# Reshaping an antibody interface with cold shock protein A

The target was a bacterial protein, probable cold shock protein A.

Target sequence: MTITGTVKWFNAEKGFGFIARADGPDVFVHYSGIIGQGFRSLAEDDRVQFEISQGKRGPQAVQVQRVEATVGAAAGSSDSG

Starting antibody Fv, numbered sequentially along each chain: VH: EVQLVQSGAEVKKPGASVKVSCKASGYTFTDYAYYWVRQAPGQGLEWIGEIDLALRTINFNEKFKSRATLTVDTSTSTAYLELSSLRSEDTAVYYCARTRPEHYWGQGTLVTVSS VL: DIQMTQSPSSLSASVGDRVTITCKASQNVYNSLAWFQQKPGKAPKGLIYSANTLQSGVPSRFSGSGSGTDFTLTISSLQPEDFATYYCQQDHYVPSTFGQGTKVEIK

Computed backbone of the complex, before any changes:
């Protein structure tokens, strides 16, 4: 089941963070749950789609990828360093 | 450069304990997860458990949970595996490894358990 | 426990050959899949993490693909130093588990 949310924070050096969603608690995200399309981390306020899986430490986001509403200049925005 | 250097080979009697060390260098020790894997002679790889210093979690293969202890000493950047109540089938090379996201492995420590 | 089944268990190949090794998980492990190379008497060496991402310092002839339950490691042009045993590992579920290995030998 695919869910949308907004990245609350992600620490690129430690490789984890949280995704906020409108109708539930924040969801833990680990780097291993991020789809590798040139981006291995997430930035605050990124809109993402994901699934929730029961993994090593309970519920976590998997199949995480940025939501692209249109093909355009916003595509390919990078995480801020 | 990332390095994990393990303690030397051990010979133990059944019923004893062994403590294998894994000294890390070349990076910030506490930002990573460390897992332990063993390989019996001529066999594949068996995961024992993991201590994640960034997430502050520990996970064990249930097979080893009652006999294995994972600890760290952050002042020496060293991870430890202690395995108690040793038996002959515990004879293996024991590896420490670091992940996140890249995997780096120590050189291995042969533990031989024989009467 | 998640079973990881590699195919083939062994293969013989010549320098320059394209080599394909598969790894099948008994359950969905998403993209939490790594590949390792191990030479006799040596520790495993990381090649690929997150199913498809090459580790630093690993030659570009190695590539990984797949997600979910079916994964592939490909060596596009086998070199003399690539004769080794290769393992996959899932790390989504506890315990983390490895495939049984695939031995790549000189033909």
């Amino acid at each position: 089941m695919t869910i949308t949310g907004t990245v609350k924070w992600f620490n690129a050096e430690k490789g984890f963070g949280f995704i906020a969603r409108a109708d539930g608690p924040d969801v833990f995200v680990h780097y291993s749950g991020i789809i590798g399309q040139g981006f291995r981390s997430l930035a605050e306020d990124d809109r993402v789609q994901f699934e929730i899986s029961q993994g090593k430490r309970g519920p976590q986001a998997v199949q995480v990828q940025r939501v692209e509403a249109t093909v355009g200049a916003a595509a390919g925005s990078s995480d801020s360093g | 450069e990332v390095q994990l250097v393990q303690s030397g080979a051990e010979v133990k009697k059944p019923g004893a304990s062994v403590k294998v060390s894994c000294k890390a260098s070349g990076y910030t020790f506490t930002d990573y997860a460390y897992y332990w894997v063993r390989q019996a002679p001529g066999q594949g790889l068996e995961w024992i458990g993991e201590i994640d210093l960034a997430l502050r979690t520990i996970n064990f293969n249930e097979k080893f949970k009652s006999r294995a202890t994972l600890t760290v000493d952050t002042s020496t950047s060293t991870a430890y595996l202690e395995l108690s109540s040793l038996r002959s089938e515990d004879t293996a090379v024991y590896y420490c490894a670091r992940t996140r996201p890249e995997h780096y492995w120590g050189q291995g420590t042969l533990v031989t358990v024989s009467s | 426990d998640i079973q990881m089944t590699q195919s083939p268990s062994s293969l013989s190949a010549s320098v320059g050959d394209r080599v394909t090794i598969t790894c099948k998980a008994s359950q969905n492990v998403y993209n939490s899949l790594a590949w390792f190379q191990q030479k006799p008497g040596k520790a495993p060496k990381g090649l690929i993490y997150s199913a498809n991402t090459l580790q630093s310092g690993v030659p570009s002839r190695f590539s990984g693909s797949g997600s979910g339950t079916d994964f592939t490691l490909t060596i596009s042009s086998l070199q003399p130093e690539d004769f080794a045993t290769y393992y996959c590992q899932q790390d989504h579920y506890v315990p983390s588990t490895f495939g049984q290995g695939t031995k790549v030998e000189i033909k």

All structures and effects on binding described here were computed predictions, not measurements.

## The heavy-chain CDR-H2 loop

The first mutant carried heavy-chain Leu55Phe, replacing a leucine that rested against target Phe16, Phe28 and Arg57. Applied to the starting design, the mutation was predicted to disfavor binding. No reliable bound arrangement emerged, so the contacts offered no explanation, and leucine stayed.

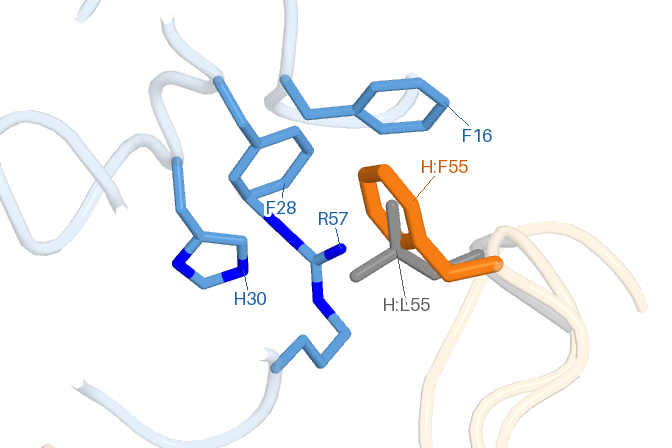
Heavy-chain Leu55Phe is laid onto the earlier pose, with the old side chain gray, the new one orange, and target Phe16, Phe28, His30 and Arg57 blue. Here and below, any dashes link polar atoms that lie close in one sampled model; only those that persist from model to model count as bonds in the text.

The next mutant combined heavy-chain Glu50Tyr and Ala54Ile. The glutamate had formed a salt bridge with target Lys56, and the alanine had touched target Lys14. This mutant was expected to bind far worse than the starting design. It could not be placed on the target with confidence. Losing the salt bridge was a plausible cause, but the two mutations were not tested separately.

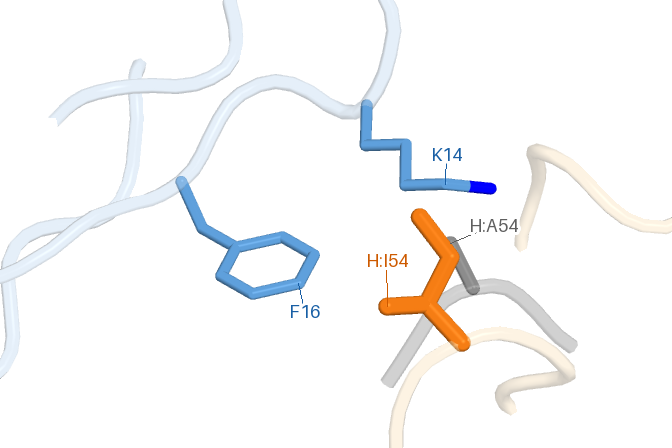
Heavy-chain Ala54Ile is laid onto the earlier pose beside target Lys14 and Phe16.

Heavy-chain Leu55Tyr put another aromatic ring in place of the leucine lying against target Phe16, Phe28 and Arg57. Predicted binding was impaired. The tyrosine kept all three neighbors, while target Arg57 gained a salt bridge with heavy-chain Asp52 but also came near the positive heavy-chain Arg100. Together with the phenylalanine result, this suggested that a compact, branched side chain fitted better than a ring.

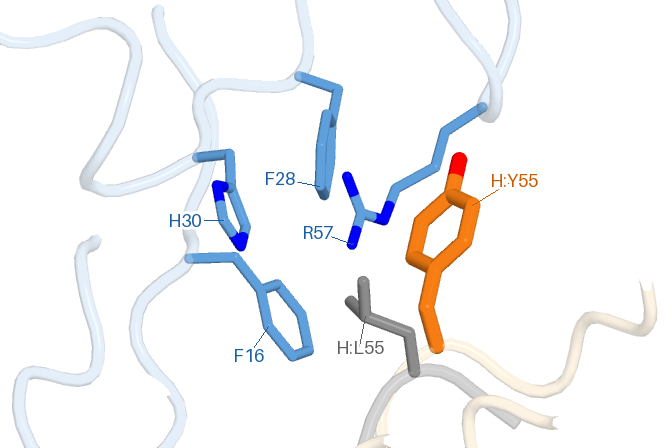
Heavy-chain Leu55Tyr is shown with target Phe16, Phe28, His30 and Arg57.

Heavy-chain Thr57Tyr enlarged a residue that had no consistent contact with the target. The computed result was a loss of binding relative to the starting design. The tyrosine reached target Arg57, and heavy-chain Asn59 gained a hydrogen bond to the backbone of target Lys56, but heavy-chain Ala54 lost touch with target Lys14. Accommodating the ring may have shifted the loop unfavorably.

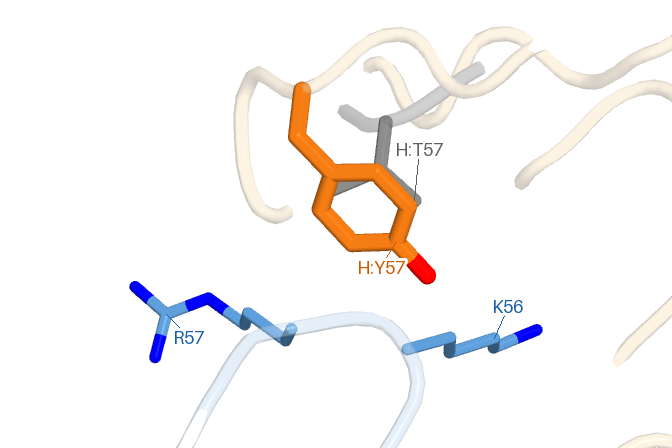
Heavy-chain Thr57Tyr is shown with target Lys56 and Arg57.

## Around the target's charged loops

Light-chain Asp91Asn removed the charge from a CDR-L3 residue that formed a salt bridge with target Lys56. Applied to the starting design, it strongly disfavored predicted binding. The bound arrangement became uncertain. Because asparagine is nearly the same size and shape as aspartate, the missing negative charge was the likely cause.

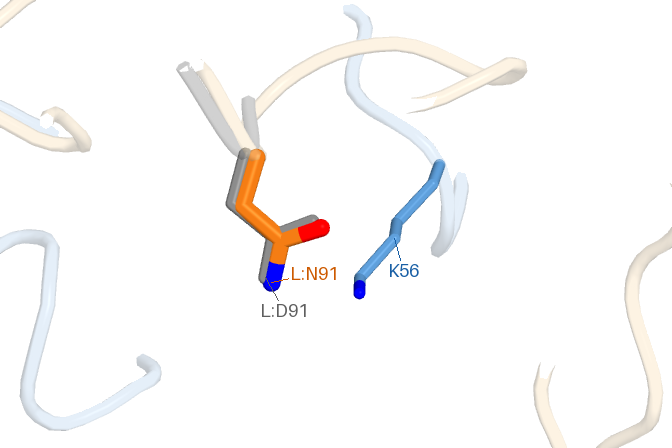
Light-chain Asp91Asn is shown with target Lys56.

Heavy-chain Ala54Asp placed an acid where alanine had touched target Lys14. The mutant was predicted to bind worse. The aspartate did pair with that lysine and also reached target Phe16, while heavy-chain Arg100 traded its contact with target Tyr31 for one with Phe16. The new salt bridge may not have repaid the cost of stripping water from a charge beside an aromatic ring.

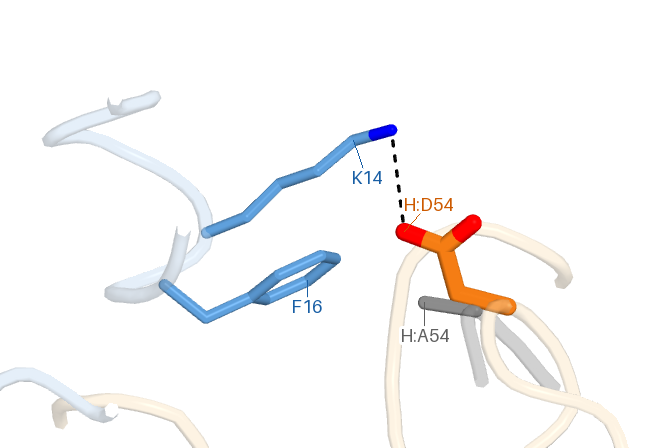
Heavy-chain Ala54Asp is shown with target Lys14 and Phe16, with the old binder laid onto the new pose.

Heavy-chain Asp31Lys reversed a CDR-H1 charge that sat near the similarly negative target Glu13. Modelled binding was impaired. The lysine formed a salt bridge with that glutamate, so the contacts did not explain the loss. As at heavy-chain position 54, a new charge pair was not enough.

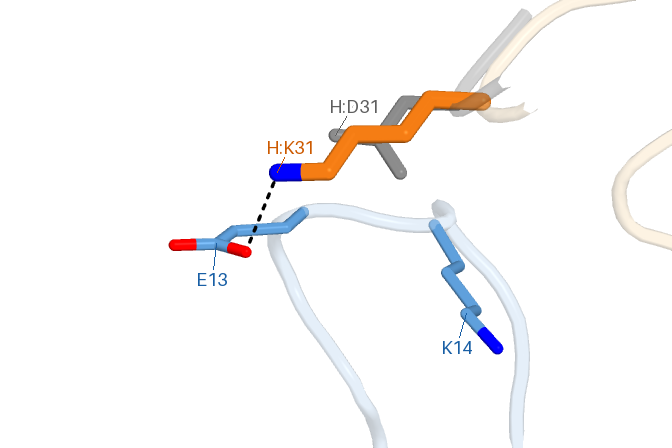
Heavy-chain Asp31Lys is shown with target Glu13 and Lys14.

Heavy-chain Leu55Glu and Arg100Tyr came together. The leucine had contacted target Phe16, Phe28 and Arg57, while the arginine had lain against target Lys14 and Tyr31 and hydrogen-bonded to the Lys14 backbone. The prediction was a loss of binding relative to the starting design. The glutamate kept the leucine's neighbors and added a salt bridge to target Arg57. The tyrosine touched target Lys14, His30 and Tyr31 but lacked the backbone bond. A charge against two phenylalanines may have been costly, though either mutation could have been responsible.

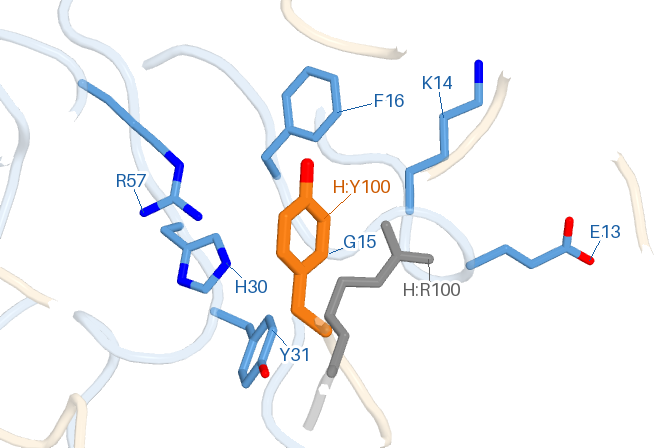
Heavy-chain Arg100Tyr is shown among target residues including Lys14, His30 and Tyr31.

## The light-chain CDR-L3 and CDR-L2 loops

Light-chain Tyr93Thr shortened a residue that only grazed target Ser53 and Gln54. Applied to the starting design, still the best design so far, it was predicted to disfavor binding. The threonine brushed target Gln54 and Lys56, and neighboring light-chain His92 lost its contacts with target Gly55 and Gln60. The tyrosine may therefore have helped indirectly, by holding the loop in position.

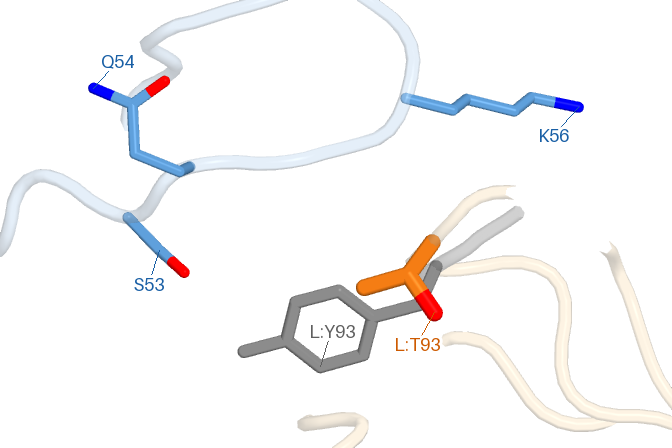
Light-chain Tyr93Thr is shown with target Ser53, Gln54 and Lys56.

Light-chain His92Ser replaced a histidine that hydrogen-bonded to target Ser53, lay against Gly55 and Gln60, and shared a backbone-to-backbone hydrogen bond with Lys56. The mutant was expected to bind worse. Only the backbone bond survived, suggesting that serine was too small to cover this surface.

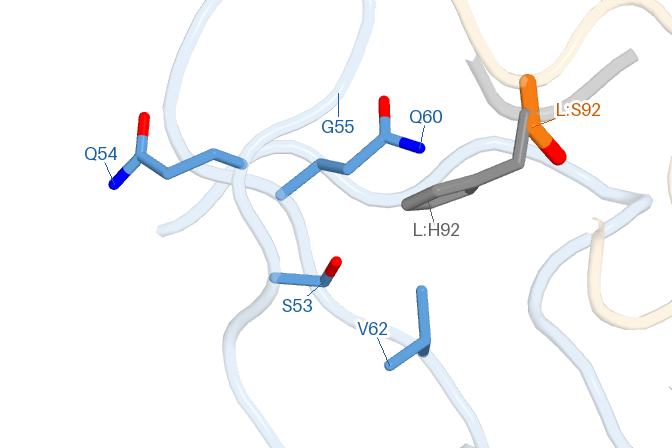
Light-chain His92Ser is shown with target Ser53, Gln54, Gly55, Gln60 and Val62.

Light-chain His92Phe exchanged the same histidine, with its contacts to target Ser53, Gly55, Lys56 and Gln60, for a nonpolar ring. Predicted binding improved, and this became the best design so far. The phenylalanine kept the backbone bond and spread across target Ser53, Gln54, Gly55, Gln60 and Val62. Meanwhile, light-chain Tyr30 took over hydrogen bonding to target Ser53. Read alongside the serine mutant, this suggested that surface coverage mattered more here than a polar side chain.

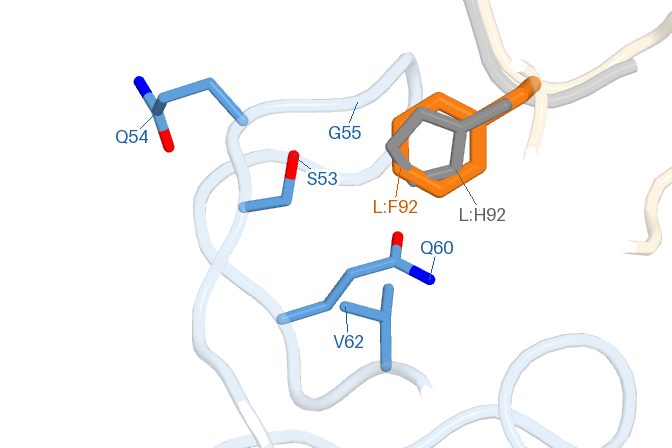
Light-chain His92Phe is shown with target Ser53, Gln54, Gly55, Gln60 and Val62.

On that new background, light-chain Thr53Tyr replaced a threonine that touched target Gly38 and hydrogen-bonded to its backbone and to target Arg40. The computed result was a large loss of binding. The tyrosine contacted both residues and bonded to both backbones, so the contacts gave no clear reason. The site may simply have suited a short side chain.

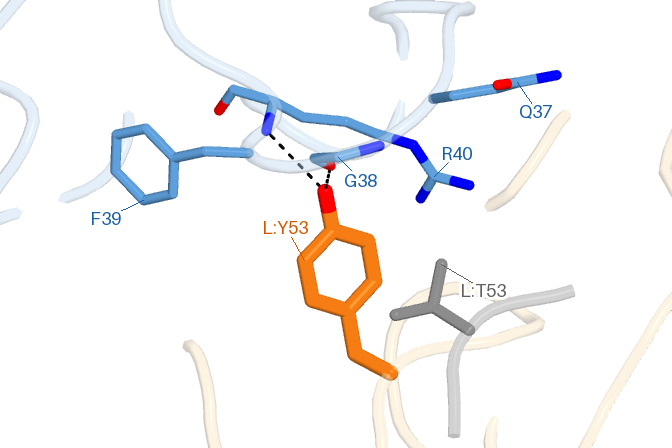
Light-chain Thr53Tyr is shown with target Gln37, Gly38, Phe39 and Arg40.

## The surfaces around target Tyr31 and Lys56

Heavy-chain Asp31Asn and Arg100Gly were introduced together. In the best design so far, the aspartate only skimmed target Glu13 and Lys14, while the arginine contacted target Lys14 and Tyr31 and bonded to the Lys14 backbone. The pair was predicted to favor binding, and both were carried forward. The asparagine remained peripheral and the glycine hardly reached target Tyr31, so new contacts did not account for the gain. Glycine may have let CDR-H3 settle more comfortably, but neither mutation could be credited alone.

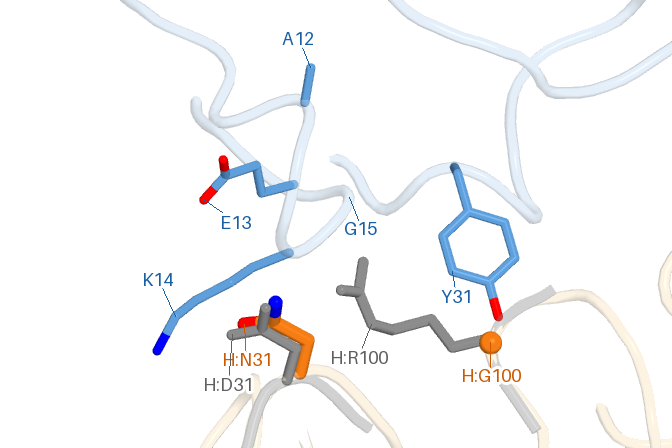
Heavy-chain Arg100Gly and Asp31Asn are shown with target residues including Glu13, Lys14 and Tyr31.

Heavy-chain Glu50Leu put a hydrophobic residue in place of the glutamate paired with target Lys56. The mutant was predicted to bind far worse than the best design so far. Leucine made only glancing contact with the lysine. This single mutation pointed to the salt bridge as important, in keeping with the earlier double mutant containing heavy-chain Glu50Tyr.

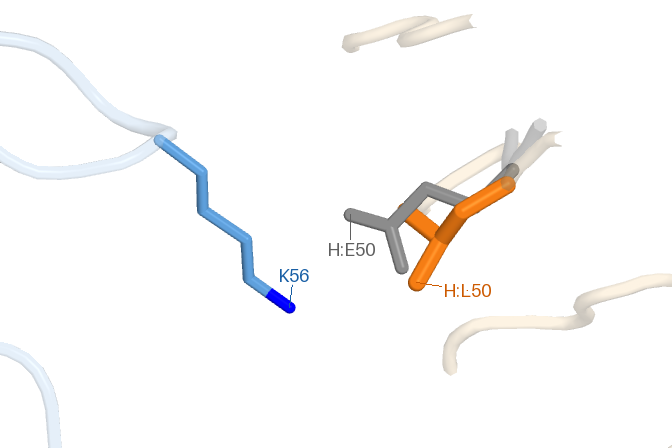
Heavy-chain Glu50Leu is shown with target Lys56.

Heavy-chain Thr99Ser and Pro101Tyr changed two CDR-H3 residues near target Tyr31, which the threonine grazed and the proline rested against. Modelled binding improved, and both mutations joined the best design so far. The serine made no lasting target contact. The tyrosine nestled among target Ala12, Gly15, Tyr31 and Phe39 and hydrogen-bonded to the backbones of Ala12 and Arg40, while a further backbone hydrogen bond linked it to Tyr31. Light-chain Ser32 and Ser50 also gained hydrogen bonds with target Ser32 and Arg40, respectively. A ring with a polar tip seemed well suited to this site, although the serine could also have contributed.

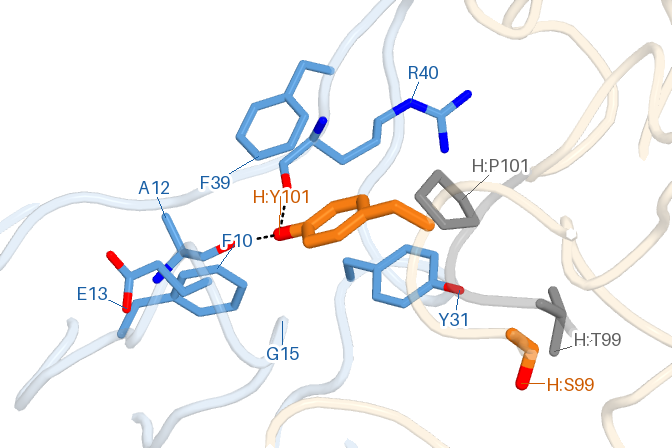
Heavy-chain Pro101Tyr and Thr99Ser are shown with target residues including Ala12, Gly15, Tyr31, Phe39 and Arg40.

Light-chain Val94Asp introduced an acid where valine lay against target Lys56. The prediction was a loss of binding relative to the best design so far. The aspartate touched the lysine but formed no salt bridge. With two acidic partners already nearby, the lysine probably gained more from a nonpolar neighbor than from a third acid.

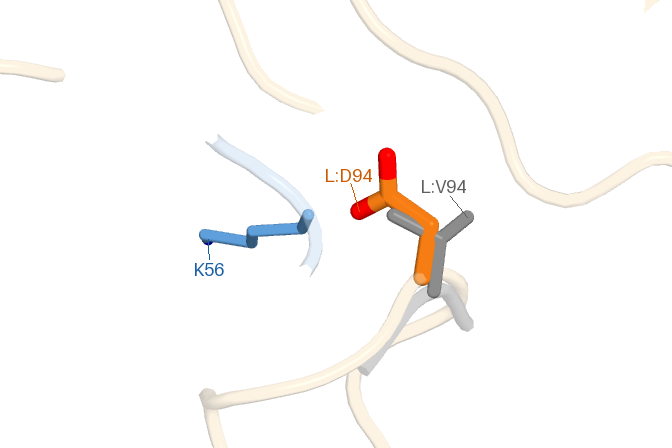
Light-chain Val94Asp is shown with target Lys56.

Heavy-chain Tyr101Gly removed the side chain that contacted target Ala12, Gly15, Tyr31, Phe39 and Arg40. Applied to the best design so far, it strongly disfavored predicted binding. The glycine retained only the backbone hydrogen bond with target Tyr31. Light-chain Ser32 also lost its bond to target Ser32, and light-chain Asp91 lost a salt bridge it had acquired with target Arg57. The tyrosine thus appeared to steady contacts on both antibody chains, and it was kept.

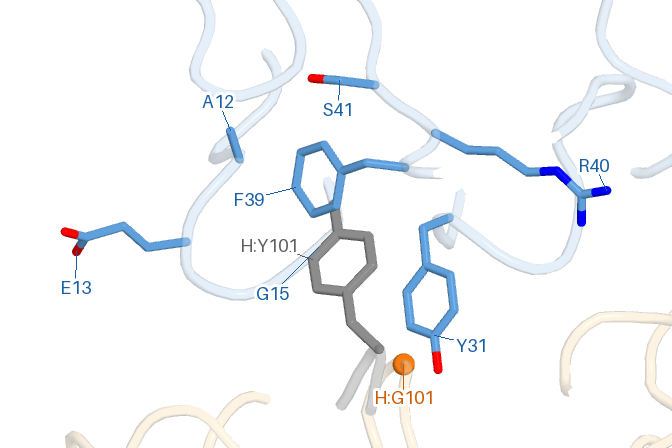
Heavy-chain Tyr101Gly is shown with target residues including Ala12, Gly15, Tyr31, Phe39 and Arg40.

## The whole interface

The best design overall carried light-chain His92Phe and heavy-chain Asp31Asn, Thr99Ser, Arg100Gly and Pro101Tyr. It was predicted to bind far better than the starting design, and its interface was modelled with confidence.

Final sequence: VH: EVQLVQSGAEVKKPGASVKVSCKASGYTFTNYAYYWVRQAPGQGLEWIGEIDLALRTINFNEKFKSRATLTVDTSTSTAYLELSSLRSEDTAVYYCARSGYEHYWGQGTLVTVSS VL: DIQMTQSPSSLSASVGDRVTITCKASQNVYNSLAWFQQKPGKAPKGLIYSANTLQSGVPSRFSGSGSGTDFTLTISSLQPEDFATYYCQQDFYVPSTFGQGTKVEIK

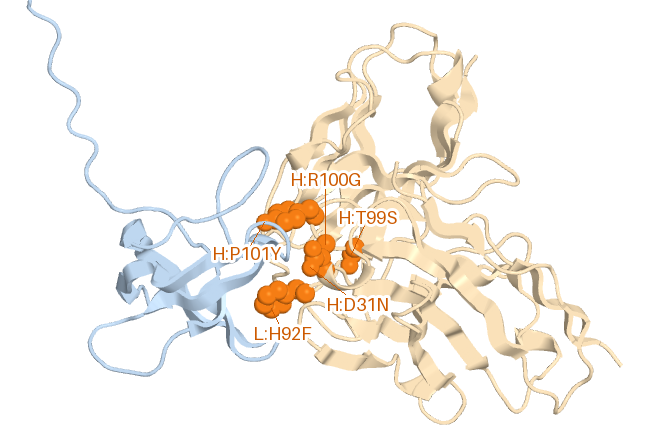
The final complex is shown with the target pale blue, the binder pale orange, and the side chains that differ from the start as orange spheres.

The predictions favored a binder that held target Lys56 between two acids, heavy-chain Glu50 and light-chain Asp91, with nonpolar light-chain Val94 alongside. They also favored two aromatic residues: light-chain Phe92 across target Gln54, Gly55, Gln60 and Val62, and heavy-chain Tyr101 beside target Tyr31 and Phe39, within hydrogen-bonding reach of the target backbone. Against target Phe16 and Phe28, leucine was the best residue tried at heavy-chain position 55. Heavy-chain Asn31, Ser99 and Gly100 were favored only as members of paired mutations.

The predictions argued against neutralizing either acid, shrinking either aromatic residue, or trimming light-chain Tyr93 despite its faint contact. They also disfavored large rings at heavy-chain positions 55 and 57 and light-chain position 53. Finally, they discouraged lysine at heavy-chain position 31 and aspartate at heavy-chain position 54 or light-chain position 94, even with an opposite charge nearby on the target.